Fitting an antibody to a Streptomyces DUF6924 protein

A glutamate on a helix stood out at this site, surrounded by arginines and phenylalanines from the antibody. It belonged to an acidic face of our target, a DUF6924 domain-containing protein from Streptomyces. Every structure and binding effect described here was computed, and none was measured in a laboratory.

The target sequence was: MTMPEGLERPLPKIGRDLFDVLVIRADFSDDEAWNAVVGELRRPWGPGDEFPARVLLVDAPAWSGATADEVLAAAVDEDLSVVFLADRETMQSPARALLALSTVWEEESELDPVYYQELIESPEPREFRAGPAAAHGVQVDLALGNADFAEYAGAASEEPDQVLRPI

The starting antibody Fv was: VH: QVQLQESGPGLVAPSQSLSITCTVSGFRLSDRAMNWVRQPPGKGLEWLGMIYVNGITFYNSALKSRLSISKDNSKSQVFLKMNSLHTDDTARYYCARSFFWSAAYWGQGTTVTVSS VL: DIVLTQSPASLSASVGETVTITCRASGNLYNYLAWYQQKQGKSPQLLVYYASKLLDGVPSRFSGSGSGTQYSLKINSLQPDDFGSYYCQHSFIPLTFGGGTKLEIK

Antibody residues carry H: or L: for the heavy or light chain, numbered sequentially along each, and target residues, like that glutamate, Glu151, have no prefix. Each variant was built on the best design so far, called the template.

We began with H:Asp31Arg in CDR-H1, where the aspartate only grazed Gly145. Predicted affinity increased, and this variant became the template. The arginine lay against Val104 and formed a salt bridge with Glu106, while H:Arg28 gained contact with Leu111 and L:Tyr32 with Ile167. A long, positive side chain probably suited this acidic neighbourhood better than a short, negative one.

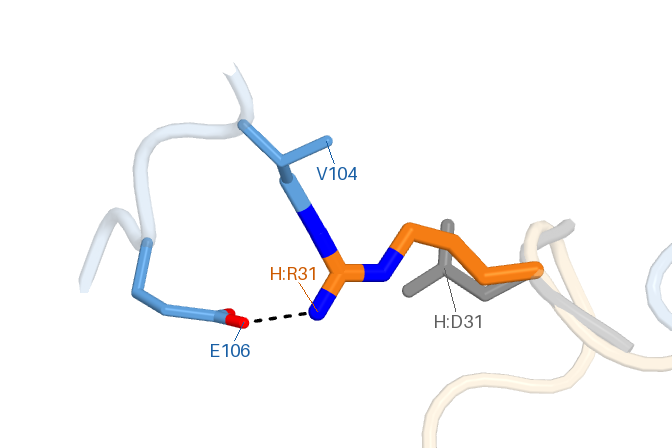
H:Asp31Arg is shown with Val104 and Glu106, with the old side chain gray, the new one orange and target residues blue. Throughout, dashed lines are the polar contacts of just the one model drawn; only those that persist from model to model count as bonds in the text.

Next, H:Arg32Thr was paired with H:Asn54Val. The CDR-H1 arginine had formed salt bridges with Asp148 and Glu151, touched Ala147 and hydrogen-bonded to the Gly145 backbone; the CDR-H2 asparagine had brushed Leu18. The pair ranked about the same, so the template stayed. Both new residues made only glancing contacts, but H:Arg97 picked up a salt bridge with Asp148, which may have offset the loss.

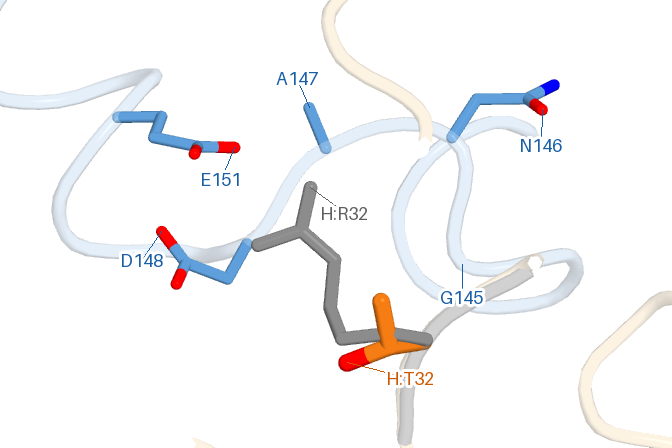
H:Arg32Thr is shown beside Gly145, Ala147, Asp148 and Glu151.

Another variant combined H:Phe27Pro in CDR-H1 with H:Phe99Gly in CDR-H3. The first ring had skimmed Tyr115, and the second had rested on Glu151. This variant was predicted to bind worse and was dropped. Proline settled against Tyr115, but glycine hardly reached Glu151, and despite some gains nearby, H:Arg32 lost its hold on Gly145 and Ala147. Glycine may have loosened CDR-H3, although proline could also have disturbed CDR-H1.

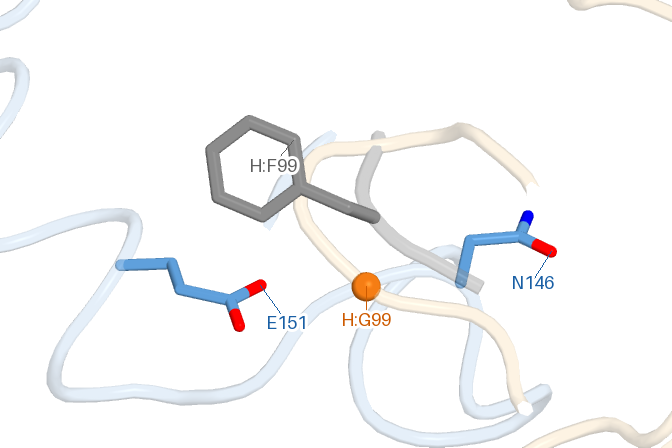
H:Phe99Gly is shown with Asn146 and Glu151.

H:Phe100Val changed a CDR-H3 ring that lay against Ala147, Glu151 and Tyr152, at a position hydrogen-bonded to Asn146, backbone to backbone. Predicted affinity decreased sharply, and the template was kept. The backbone bond survived, but the side-chain packing vanished, and L:Tyr32 lost Ile167. Valine, short and branched close to the backbone, probably could not reach the surface the ring had covered.

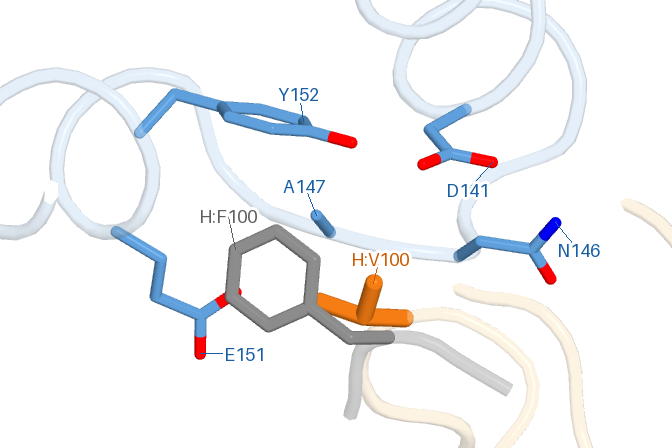
H:Phe100Val appears among Asn146, Ala147, Glu151 and Tyr152.

H:Phe100Leu replaced the same ring over Ala147, Glu151 and Tyr152. It was predicted to be harmless, though it did not displace the template. Leucine kept the backbone bond and packed against Tyr152 and Ile167. With just one more carbon than valine, it suggested that hydrophobic reach mattered more here than aromaticity.

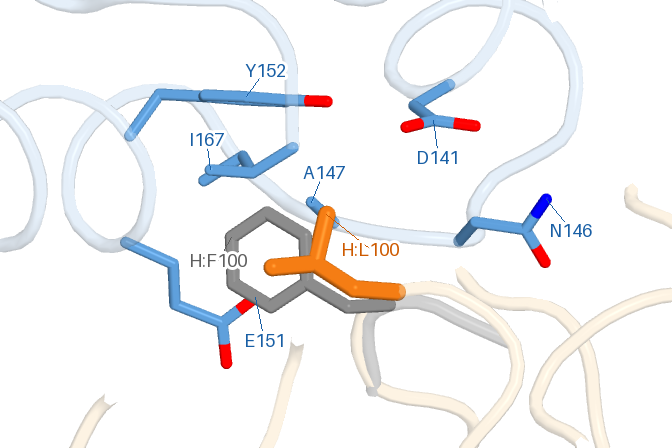
H:Phe100Leu appears with Asn146, Tyr152 and Ile167.

Further along CDR-H3 came H:Trp101Arg with H:Ser102Ala. The tryptophan had hydrogen-bonded to Asp141 and leaned on Leu144 and Asn146, while the serine had no lasting contact. The variant ranked better, and both replacements entered the template. Arginine formed a salt bridge with Asp141, stayed against Asn146 and hydrogen-bonded to the Ile167 backbone; alanine found no steady partner. Charge pairing was a tempting explanation, but alanine might have helped by shaping the loop, so neither could take the credit alone.

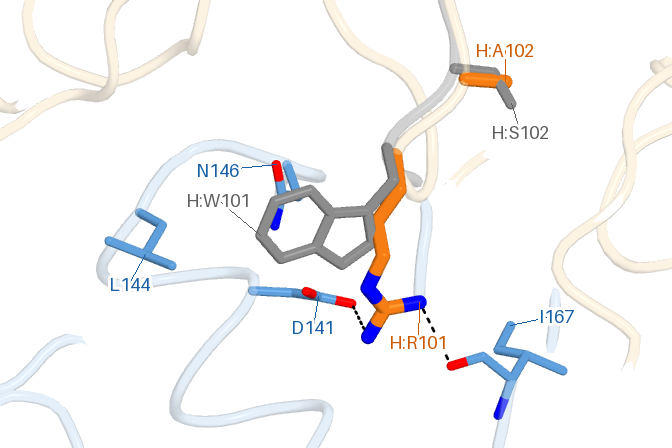
H:Trp101Arg and H:Ser102Ala are shown with Asp141, Leu144, Asn146 and Ile167.

In CDR-L2, L:Tyr50His altered a ring resting on Ile167, the target's terminal residue. Predicted affinity held about level, and tyrosine was retained. Histidine made the same contact, and neighbouring L:Tyr49 joined it. Apparently a smaller ring could cover this isoleucine adequately.

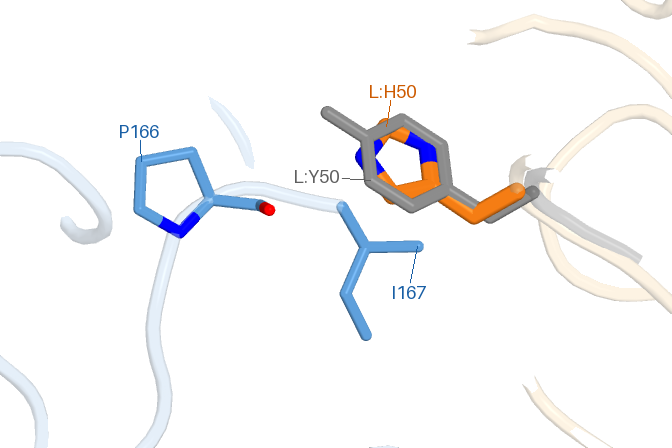
L:Tyr50His is shown beside Pro166 and Ile167.

H:Phe99Ile was then combined with H:Arg101Trp. The phenylalanine had lain on Glu151, and the arginine had engaged Asp141, Asn146 and Ile167. Together they were expected to reduce affinity, and neither replacement was kept. Isoleucine still touched Glu151, and tryptophan recovered its earlier contacts, but the salt bridge and the bond to Ile167 were gone. H:Phe100 and L:Lys53 also lost contact with Ile167. Those losses, the missing ring at H:99, or both could have been responsible.

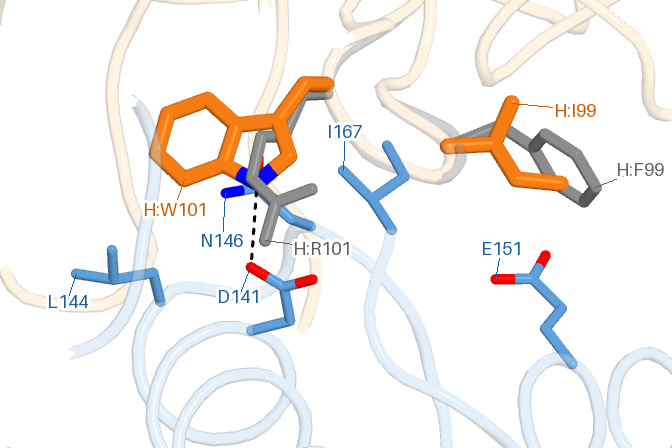
H:Arg101Trp and H:Phe99Ile appear with Asp141, Leu144, Asn146, Glu151 and Ile167.

H:Arg32Thr returned, now with the framework replacement L:Tyr49Glu. The arginine had held Gly145, Ala147, Asp148 and Glu151, while the tyrosine had lightly touched Ala155, Glu158 and Ile167. This variant ranked far worse and was discarded. Threonine again only grazed Gly145, H:Arg97 again reached Asp148, and the glutamate had no stable contact. Since the threonine had been tolerated before, suspicion fell on placing a negative charge near Glu158. The template and partner replacement both differed, however, so that remained an inference.

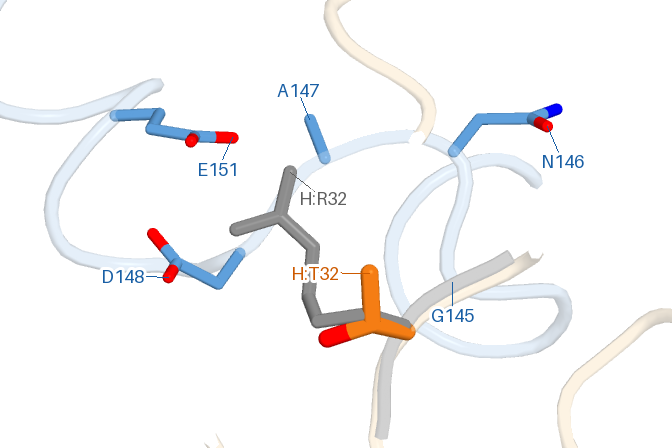
H:Arg32Thr is drawn with Gly145, Asn146, Ala147, Asp148 and Glu151.

The next variant carried H:Val53Glu and H:Phe100Met. The CDR-H2 valine had met Leu144 through packing and a backbone hydrogen bond, and the phenylalanine had covered Ala147, Glu151, Tyr152 and Ile167. The pair was predicted to bind about as well, leaving the template unchanged. Both new residues preserved those contacts. Long, flexible methionine plausibly filled the ring's space, and the backbone bond at H:53 did not require valine.

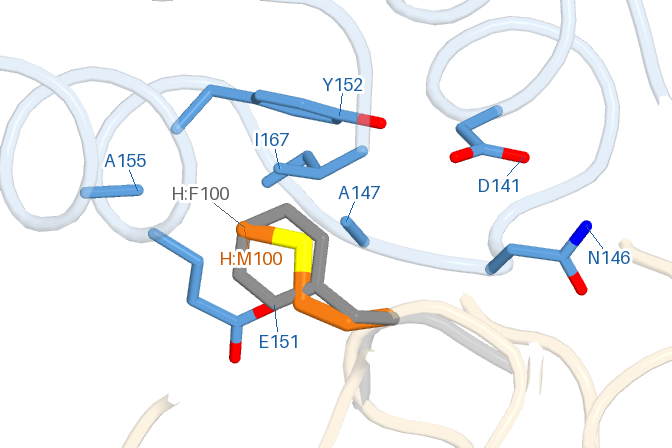
H:Phe100Met appears among Ala147, Glu151, Tyr152 and Ile167.

H:Val53Ala, on its own, shortened that side chain beside Leu144. Predicted affinity hardly moved, and valine stayed. Alanine kept both the backbone bond and the packing, although H:Ala33 no longer packed against Gly145. This position seemed to work mainly through its backbone.

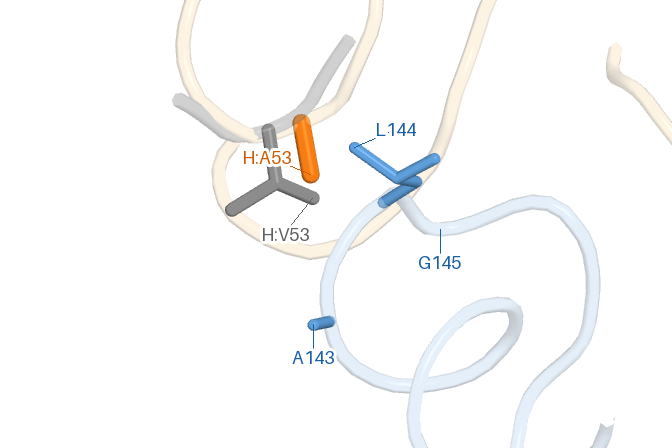
H:Val53Ala is shown beside Ala143, Leu144 and Gly145.

Then H:Tyr52Phe was paired with H:Arg101Trp. The CDR-H2 tyrosine had rested on Leu144, and the arginine had linked Asp141, Asn146 and Ile167. The variant ranked level with the template and was not adopted. Phenylalanine kept the Leu144 contact, and tryptophan hydrogen-bonded to Asp141 while touching Leu144 and Asn146. L:Tyr32 gained a hydrogen bond to the Ile167 backbone, perhaps standing in for the arginine's. So arginine was dispensable in this setting, which made H:Phe99Ile a likelier cause of the decrease when tryptophan was previously restored.

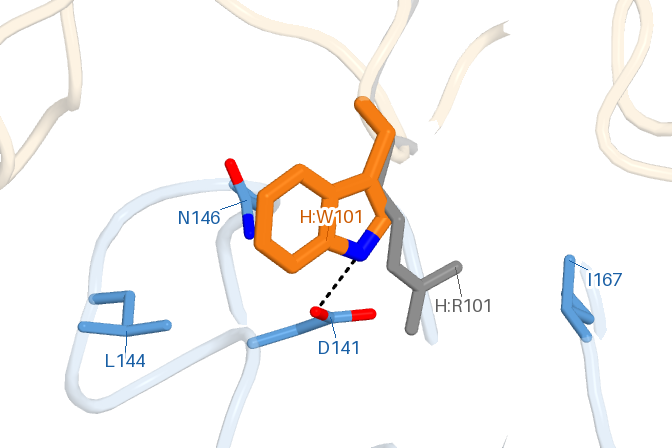
H:Arg101Trp is drawn with Asp141, Leu144, Asn146 and Ile167.

H:Tyr52Val removed the ring on Leu144 altogether. This replacement was predicted to be harmless, with no gain to carry forward. Valine still packed against the leucine, suggesting that a modest nonpolar surface was enough.

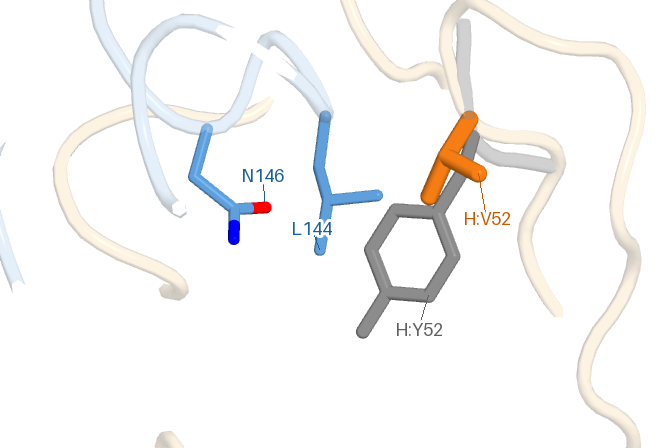
H:Tyr52Val is shown with Leu144 and Asn146.

Back in CDR-H1, H:Phe27Leu changed a residue with no persistent target contact in this template. Expected affinity was essentially unchanged, and the template stood. Leucine likewise had no steady partner, which probably explained the indifference. Nearby, the H:Gly26 backbone gained a hydrogen bond to Asp112, while H:Arg32 lost its bond to Gly145.

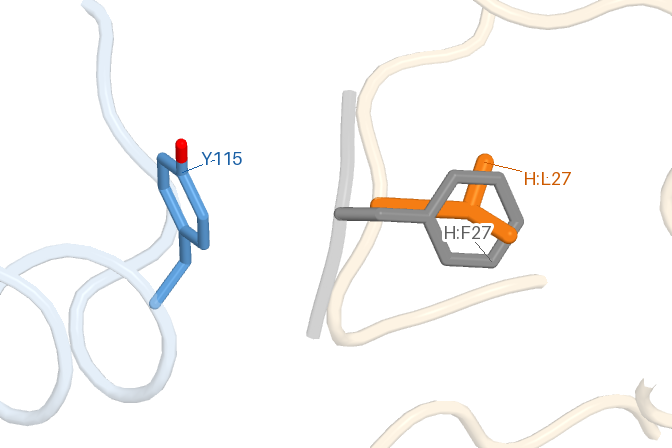
H:Phe27Leu is shown with Tyr115.

H:Gly26Leu came together with H:Arg97Ile. The CDR-H1 glycine had brushed Asp112 and Tyr115, and the CDR-H3 arginine had formed a salt bridge with Glu151. The variant ranked about the same and was set aside. Leucine nestled against Val114 and Tyr115, whereas isoleucine made no lasting contact, and L:Phe92 lost Phe51. New packing may have balanced the lost salt bridge, or neither may have mattered much.

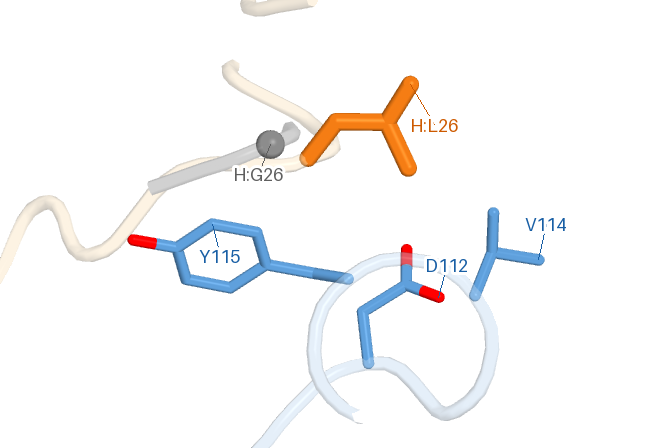
H:Gly26Leu appears with Asp112, Val114 and Tyr115.

H:Tyr52Trp was combined with L:Phe92Lys. The tyrosine had touched Leu144, and the CDR-L3 phenylalanine had lain against Pro47 and Phe51. Predicted affinity stayed about the same, so the template remained. Tryptophan kept the Leu144 contact, lysine found no stable partner, and H:Arg101 let go of Asn146 and Ile167. The contacts did not explain why those losses cost so little.

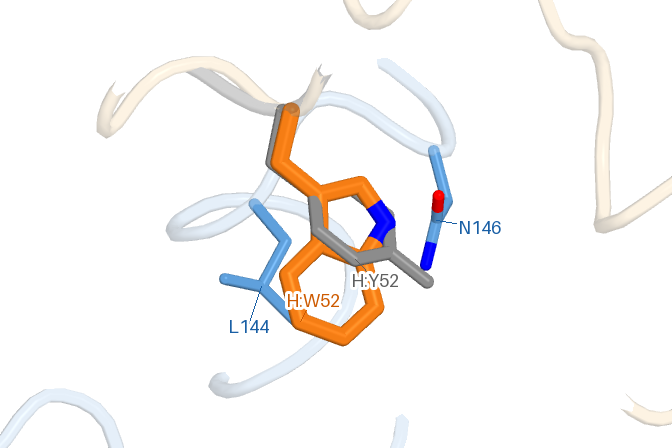
H:Tyr52Trp is drawn beside Leu144 and Asn146.

The best design overall therefore carried H:Asp31Arg, H:Trp101Arg and H:Ser102Ala. It was predicted to bind far better than the starting antibody, and its interface was modelled with confidence.

Its sequence was: VH: QVQLQESGPGLVAPSQSLSITCTVSGFRLSRRAMNWVRQPPGKGLEWLGMIYVNGITFYNSALKSRLSISKDNSKSQVFLKMNSLHTDDTARYYCARSFFRAAAYWGQGTTVTVSS VL: DIVLTQSPASLSASVGETVTITCRASGNLYNYLAWYQQKQGKSPQLLVYYASKLLDGVPSRFSGSGSGTQYSLKINSLQPDDFGSYYCQHSFIPLTFGGGTKLEIK

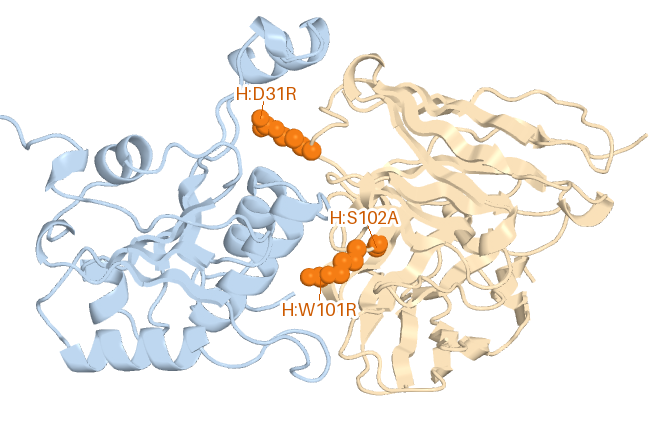
The whole final complex is shown with the target pale blue, the antibody pale orange and the side chains that differ from the start as orange spheres.

What, then, did this target want? The predictions favored positive side chains facing its acidic surface, most clearly arginine at H:31 beside Val104 and Glu106. They also favored arginine at H:101, facing Asp141, together with alanine at H:102, although tryptophan at H:101 did about as well in one combination. H:Arg32 and H:Arg97 both paired with Glu151, and each could be lost in at least one variant that retained the other.

At the centre, the predictions favored a hydrophobic side chain at H:100 long enough to reach Tyr152, whether phenylalanine, leucine or methionine. Phenylalanine was the safest choice at H:99, since both variants that replaced it ranked worse, though each carried another change. Backbone hydrogen bonds from H:53, H:33 and H:100 held the target loop from Leu144 to Asn146, while the side chains at H:52 and H:53 could vary considerably and still touch Leu144. The things to avoid were a short side chain like valine at H:100, aspartate at H:31 and, less certainly, a new negative charge at L:49 near Glu158.